# Substitutions in an antibody Fv modelled against PilY

The target is the pilus assembly protein PilY from Pseudomonadaceae.

Target sequence (residues carry no prefix): MRIRLHLSLTALSLIFLSGLTHAATFEAVGTIDDVRLGQNLVVVEATTYALPNKTVINGTPAILQLKPGYLIGFSGAEASPHPIIESVYLYPDSVRRVEEGEQP

Starting Fv (heavy chain H:, light chain L:, each numbered sequentially): VH: QVQLQQSGPRLVRPSQTLSLTCAISGDSDSLRRFSWSWIRQSPSRGLEWLGRTSVGSSQRNDYAVSVKSRITVNPDTSRNQFTLQLNSVTPEDTALYYCARVGGFEEPFSAAFAYWGQGTLVTVSS VL: QSALTQPASVSGSPGQSITISCTGTSSDVGGYELLSWYQQHPDKAPKVLLYEVSKRPSGVSSRFSGSKSGNTASLTISGLQAEDQADYHCSSYLGKGQWVFGGGTKLTVL

Predicted structure:
Amino acid sequence: MRIRLHLSLTALSLIFLSGLTHAATFEAVGTIDDVRLGQNLVVVEATTYALPNKTVINGTPAILQLKPGYLIGFSGAEASPHPIIESVYLYPDSVRRVEEGEQP
Amino acid sequence: QVQLQQSGPRLVRPSQTLSLTCAISGDSDSLRRFSWSWIRQSPSRGLEWLGRTSVGSSQRNDYAVSVKSRITVNPDTSRNQFTLQLNSVTPEDTALYYCARVGGFEEPFSAAFAYWGQGTLVTVSS
Amino acid sequence: QSALTQPASVSGSPGQSITISCTGTSSDVGGYELLSWYQQHPDKAPKVLLYEVSKRPSGVSSRFSGSKSGNTASLTISGLQAEDQADYHCSSYLGKGQWVFGGGTKLTVL
């Protein structure tokens, strides 16, 4: 009885862990088209993502630090109506390009 | 492990449509989680990126300027595959064609072609 | 126009170090940090060696290293071996869903 219950819990745990880590995540890289501060949305290469204030770069909400033309690497979870960004890396050369006048 | 298996005809007549398929298997990857590209290689032009499809929350396709008027990349999520159509081919389209997946290393931040199909040599000739 | 420029060929002897350059322009290398290197043996598909200039995927020898300075990225192969004889390609993501490849470099091991 205990061995069978242990095997069932192990199998269920593996299924949940596999499903959670595999089916729930995405990664991408792209140039920002638009930042919609009041809606907590960002458009990256024509795809809209949710960017909640809890997602930070160096302790400050990432959405406050992003502008059109910046290049970002990002990851998160699939969701409706939009995938949710949970981690952001802002590529410094893209910031320099935009600030130096190579703006979209 | 992701595997990309290519299929399609190896000989196409000028002015016809070149059509190739890339089927994705292994590691339970799906079209929805990654970006997928077609790349070709010829002695005169080397490696040439042709186009990509990304099927996340919405579908986005991007194509190289050189082929934009003639190319279509179609995802098929139900079959976990994607296709290349190149219209109005000429002998200049003779090349070794590859499909590839973008990213998916241990780090999430990558725009490199991590996995490649085996290649399909397509000859455009009378 | 926005092609990455590589030398057509390089050569070296076993045990030596060699470097392959990949040069773009600042306007065409917008994703310069997103530069990758591929090794291609005859009749084989390309295989990624490095991504993001200098990062190695699992299974790639530490003899392969990458760097950049200005608009030029470099692939260095140390302790050259016969099996390193291959074609080497660089590629950059330009943003907005666009990629470019260099013309390729044929490495001959003497």

All structures and binding effects here are computed rather than measured, so they may be mistaken.

## 1. H:S57->G

H:S57, in CDR-H2, rests against target P83. Provided glycine takes its place, the binder's hold is predicted to tighten greatly, and this mutant becomes the reference.

The backbone of H:G57 hydrogen-bonds to E78, and neighbouring H:S58 gains contact with T47. Glycine can adopt backbone angles that are costly for other residues, which probably lets the loop settle into this arrangement.

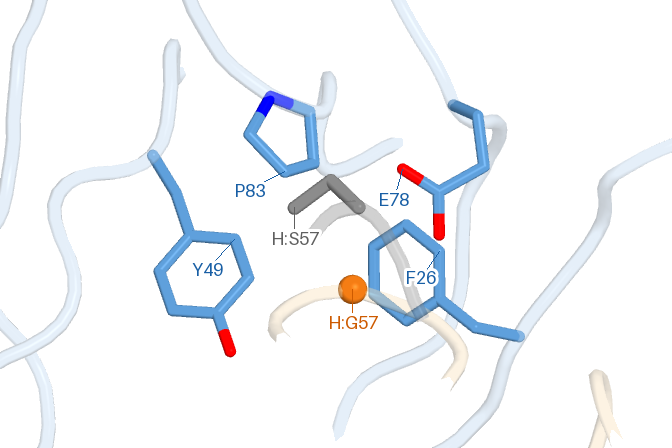
H:S57->G, with the old binder overlaid on the new pose, showing the old side chain in gray, the new residue in orange and target F26, Y49, E78 and P83 in blue. Each close-up shows one of several predicted models, with close polar atoms joined by dashes; only those that persist from model to model count as bonds in the text.

## 2. L:L34->I

L:L34, in CDR-L1, lies against L71 and Y91. According to the calculation, isoleucine here appears to boost binding, and the substitution is carried forward.

L:I34 keeps both contacts and also reaches target V29, although the backbone hydrogen bond from H:G104 to E27 is lost. Leucine and isoleucine are isomers, so the gain probably comes from shape: branching nearer the backbone seems to suit this hydrophobic patch.

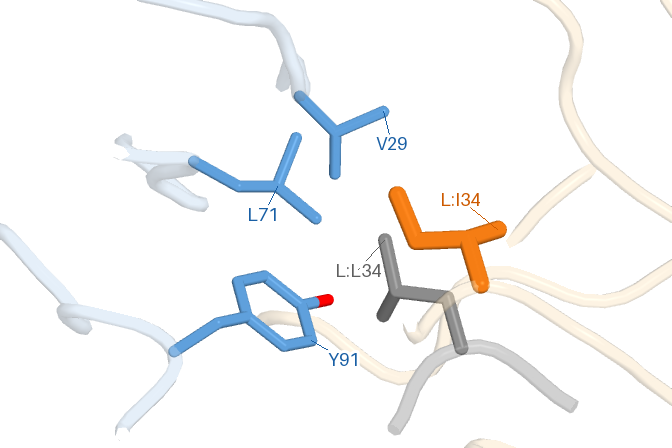
L:L34->I beside target V29, L71 and Y91.

## 3. L:E33->N

L:E33, in CDR-L1, touches Y91, S94 and the like-charged D93, hydrogen-bonds to the S94 backbone and forms a salt bridge with R97. Introduce asparagine and what you get is a steep decline in predicted binding. The reference stands.

L:N33 only grazes D93, and the pose shifts. H:R60 gains a salt bridge with E45 and L:Y32 meets S94, but L:I34 loses target V29. The glutamate's polar bonds apparently outweigh any repulsion from D93.

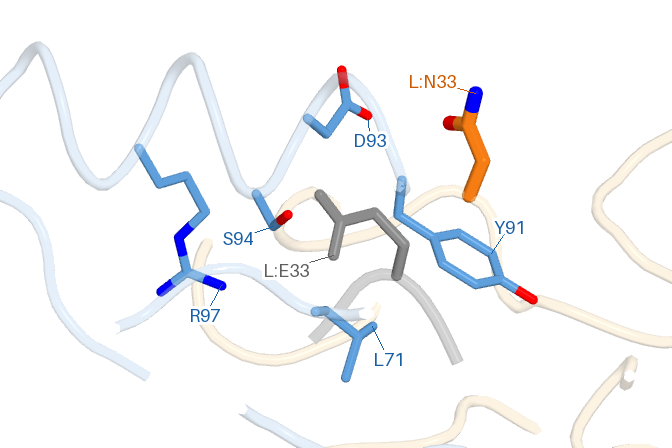
L:E33->N among target L71, Y91, D93, S94 and R97.

## 4. H:R60->W and L:Y93->H

Both original residues hold E45: H:R60, in CDR-H2, hydrogen-bonds to its backbone, while L:Y93, in CDR-L3, leans on it and forms a hydrogen bond too. The sequence containing both substitutions is predicted to bind far more loosely and is dropped.

The mutant cannot be placed reliably on the target, so there are no new contacts to read. Disturbing both partners of E45 is a plausible cause, but this pair cannot show which substitution matters more.

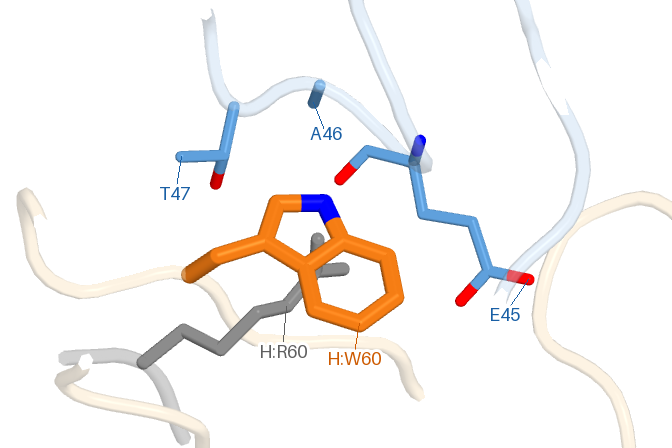
H:R60->W near target E45, A46 and T47.

## 5. H:A111->Y

H:A111, in CDR-H3, makes only glancing contact with target V29 and Y91. The binder bearing tyrosine here is expected to engage the target much less tightly than the reference does, so alanine stays.

H:Y111 presses against target A28 and V29 and hydrogen-bonds to the V29 backbone. Elsewhere, H:R33 loses its backbone hydrogen bond with E27, H:S58 leaves T47 and H:F109 leaves S75. The large ring probably wins its own contacts by displacing others.

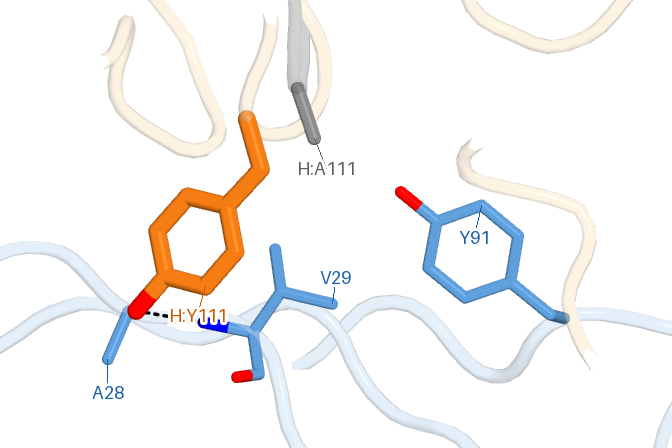
H:A111->Y with target A28, V29 and Y91.

## 6. H:S58->T and H:R60->S

In CDR-H2, H:S58 sits against T47 and H:R60 hydrogen-bonds to the E45 backbone. The prediction for this pair: a much worse binder, which is set aside.

H:T58 merely brushes T47, and H:S60 scarcely reaches E45 or T47. The H:G57 bond to E78 and the H:F109 contact with S75 also disappear. Serine may be too short to replace arginine, and threonine's branch may unsettle the loop, but neither effect is isolated.

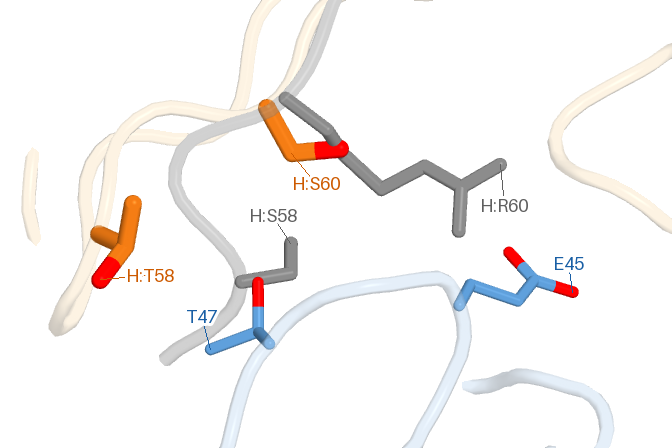
H:S58->T and H:R60->S near target E45 and T47, with the old binder overlaid on the new pose.

## 7. L:G30->E

L:G30, in CDR-L1, lies just within reach of R97. Provided glutamate occupies this position, the modelled hold loosens, so the reference keeps glycine.

L:E30 still only skims R97 and forms no salt bridge, while H:G104 regains its backbone hydrogen bond to E27. These contacts do not explain the decline. The loop may depend on glycine's flexibility.

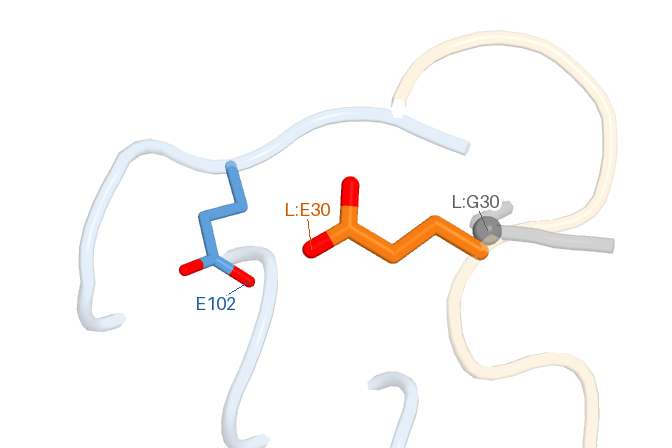
L:G30->E shown with target E102.

## 8. H:R60->K

H:R60, which hydrogen-bonds to the E45 backbone, now changes alone. In the model, lysine appears to compromise binding, and arginine is retained.

H:K60 touches E45 but lacks the hydrogen bond. Since both residues are positive, charge alone seems insufficient. Arginine's longer reach and flat guanidinium group probably make it the better donor here.

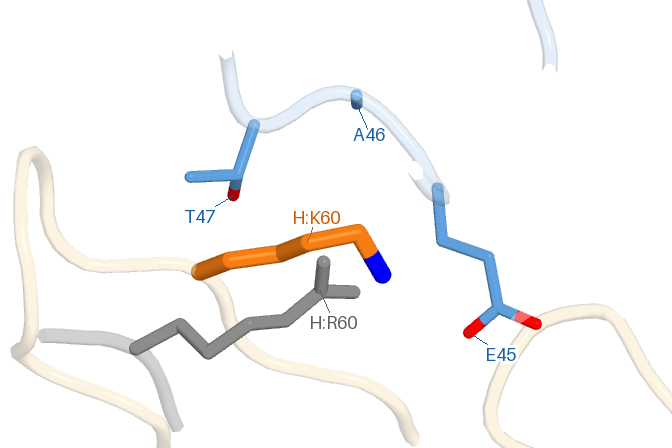
H:R60->K beside target E45, A46 and T47.

## 9. L:V29->E and L:V53->A

Neither L:V29, in CDR-L1, nor L:V53, in CDR-L2, has lasting contact with the target. Introduce both substitutions and you get an improvement in predicted binding. This mutant becomes the reference.

L:E29 makes faint contact with R97, L:A53 still has no steady partner, and L:E33 loses its contact with Y91. The contacts explain little. Attraction to R97 or a subtle change in loop shape could contribute, but neither substitution can be credited alone.

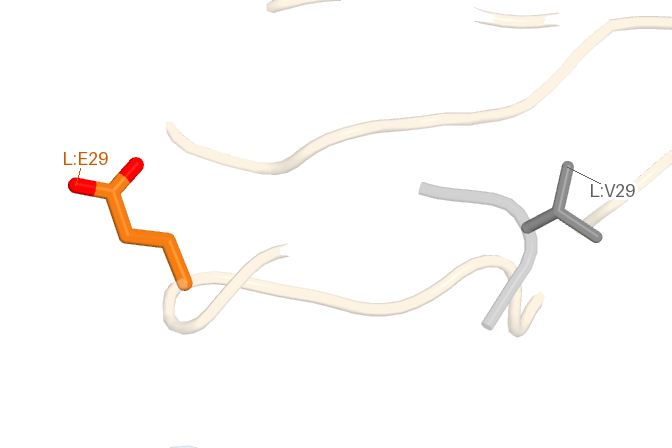
L:V29->E, with the old binder overlaid on the new pose and no target residue near enough to draw.

## 10. L:G31->R

L:G31, in CDR-L1, lightly touches R97. The sequence containing arginine here is computed to bind with about the same tightness, and the reference is unchanged.

L:R31 lies against R97, bringing positive charges together, and H:R33 gains a hydrogen bond to T25. The added contacts and the repulsion may roughly cancel.

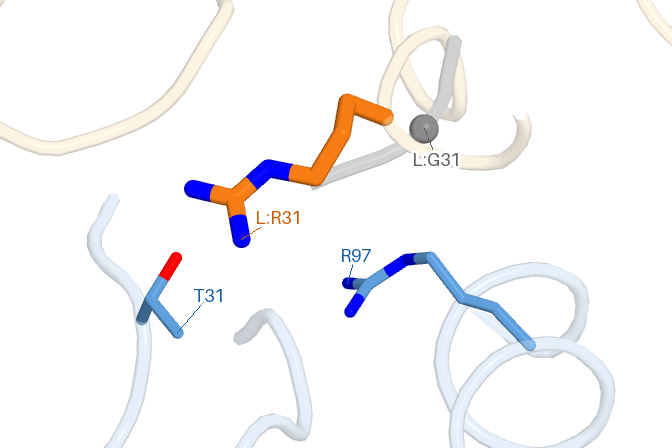
L:G31->R near target T31 and R97.

## 11. L:E33->N and L:I34->T

In the present reference, L:E33 contacts L71, D93 and S94 and forms a salt bridge with R97, while L:I34 covers target V29, L71 and Y91. The binder bearing both substitutions is predicted to engage far less tightly than the reference does, and neither is kept.

L:N33 hardly meets Y91 and D93, and L:T34 retains only Y91. L:E52 loses Y89 and H:R33 loses F26. A new salt bridge from H:R52 to E45 and new contacts from H:A111 and L:Y32 apparently cannot compensate. L:E33->N was very costly alone in mutant 3, so threonine's share is uncertain.

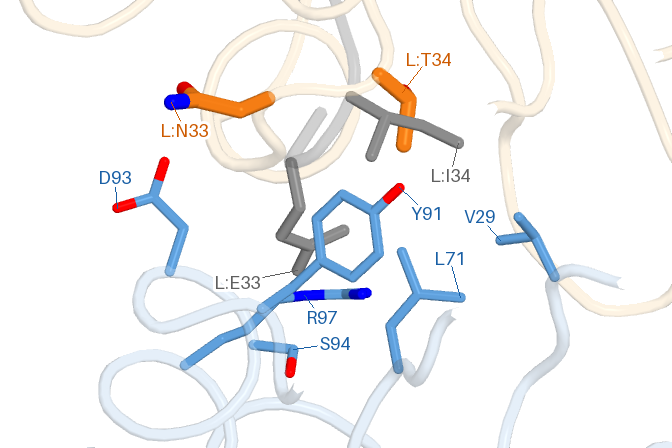
L:E33->N and L:I34->T among target V29, L71, Y91, D93, S94 and R97.

## 12. L:I34->V

L:I34 spans the patch formed by target V29, L71 and Y91. Valine in its place: a worse binder by prediction, so isoleucine remains.

L:V34 keeps L71 and Y91 but loses target V29. Valine shares isoleucine's branching but has one carbon fewer, which probably leaves it too short to cover the patch.

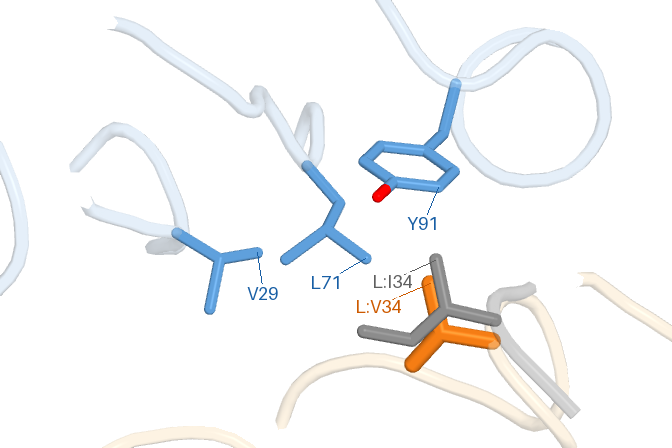
L:I34->V with target V29, L71 and Y91.

## 13. H:G57->L

H:G57 hydrogen-bonds to E78 through its backbone. Provided leucine is present instead, the binder's hold is expected to loosen sharply, and the mutant is discarded.

H:L57 rests on P83, but the E78 bond and the H:S58 contact with T47 are gone. A bulky side chain likely prevents the loop arrangement that glycine allows.

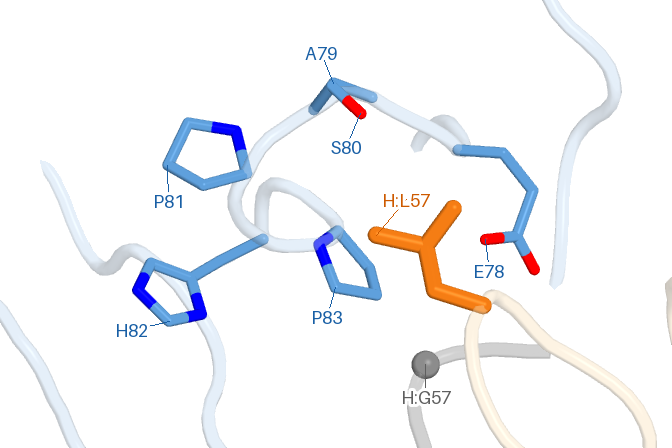
H:G57->L beside target residues E78 through P83, with the old binder overlaid on the new pose.

## 14. H:G57->S

This substitution returns H:G57, the partner of E78, to the starting serine. By the computed comparison, it appears to weaken binding, so glycine stays.

H:S57 touches F26 and P83 without bonding to E78, while H:S58 loses T47 and H:R33 loses F26. Together with mutants 1 and 13, this suggests that even a small side chain interferes here, and a large one interferes more.

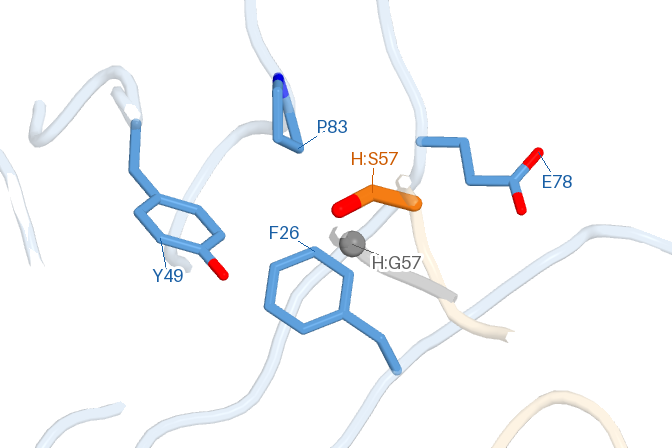
H:G57->S among target F26, Y49, E78 and P83.

## 15. L:Y93->V

L:Y93 hydrogen-bonds to E45 and lies against both E45 and L71. Introduce valine and the result is a large drop in predicted binding. The reference keeps tyrosine.

No dependable model of the complex emerges, so the reason must be inferred from the original contacts. Valine has neither tyrosine's hydroxyl nor the reach of its ring, and probably cannot serve as the same anchor.

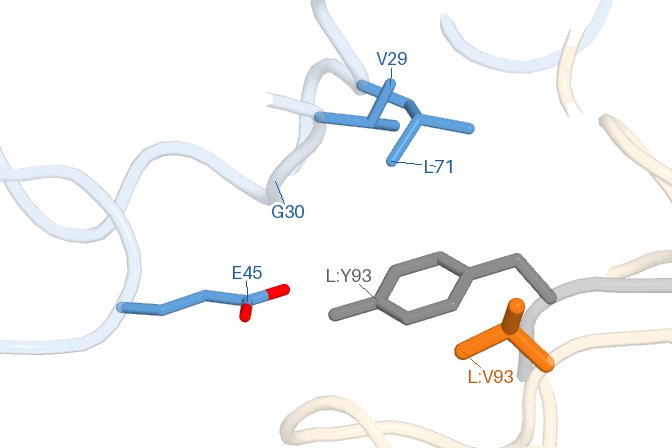
L:Y93->V near target V29, G30, E45 and L71.

## 16. L:I34->M

L:I34, in contact with target V29, L71 and Y91, now becomes methionine. The sequence containing this substitution is modelled as binding much more loosely, and it is not adopted.

L:M34 keeps L71 and Y91 but misses target V29. L:E33 trades its packing against S94 for a hydrogen bond to that residue's backbone, meets Y91 and approaches the negative D93. L:E52 loses its hydrogen bond to Y89, and H:R33 loses F26. The flexible, unbranched side chain seems to fit poorly and disturb its surroundings.

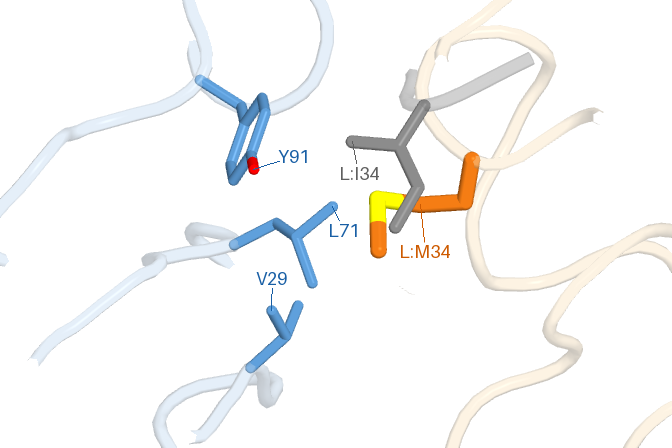
L:I34->M beside target V29, L71 and Y91.

## The final design and what PilY asks of a binder

The best-ranked variant is mutant 9, which carries H:S57->G, L:V29->E, L:L34->I and L:V53->A. It is predicted to bind far better than the start, and its interface is modelled with confidence.

Final sequence: VH: QVQLQQSGPRLVRPSQTLSLTCAISGDSDSLRRFSWSWIRQSPSRGLEWLGRTSVGGSQRNDYAVSVKSRITVNPDTSRNQFTLQLNSVTPEDTALYYCARVGGFEEPFSAAFAYWGQGTLVTVSS VL: QSALTQPASVSGSPGQSITISCTGTSSDEGGYEILSWYQQHPDKAPKVLLYEASKRPSGVSSRFSGSKSGNTASLTISGLQAEDQADYHCSSYLGKGQWVFGGGTKLTVL

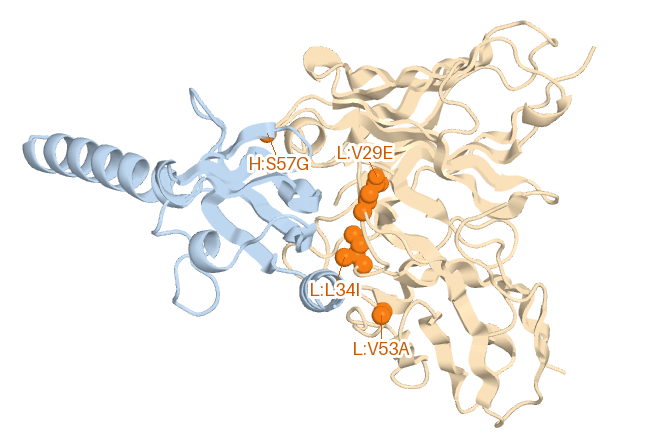
The whole final complex, with the target in pale blue, the binder in pale orange and side chains that differ from the start as orange spheres.

Around E45, the predictions favor long hydrogen-bond donors: H:R60 for the target backbone, and L:Y93, whose side chain also meets L71. Near E78 they favor H:G57, which bonds through its own backbone and seems to let H:S58 reach T47.

On the hydrophobic patch of target V29, L71 and Y91, they favor L:I34 over leucine, valine and methionine. Beside it they favor the acidic L:E33, paired with R97. L:E29 and L:A53 are supported only as a pair.

Other modelled contacts come from positions that are never varied. The aromatic H:F109 lies across E27, G73, F74, S75, S87 and Y89, and H:R33 pairs its backbone with that of E27. L:E52 hydrogen-bonds to Y89, L:K68 forms a salt bridge with D93, and the L:K96 backbone bonds to E45.

The predictions argue against adding a side chain at H:G57, a large ring at H:A111 or glutamate at L:G30, and against shortening L:E33, H:R60 or L:Y93. They favor side chains that fit while leaving the main anchors in place, since a new contact can cost more elsewhere than it gains.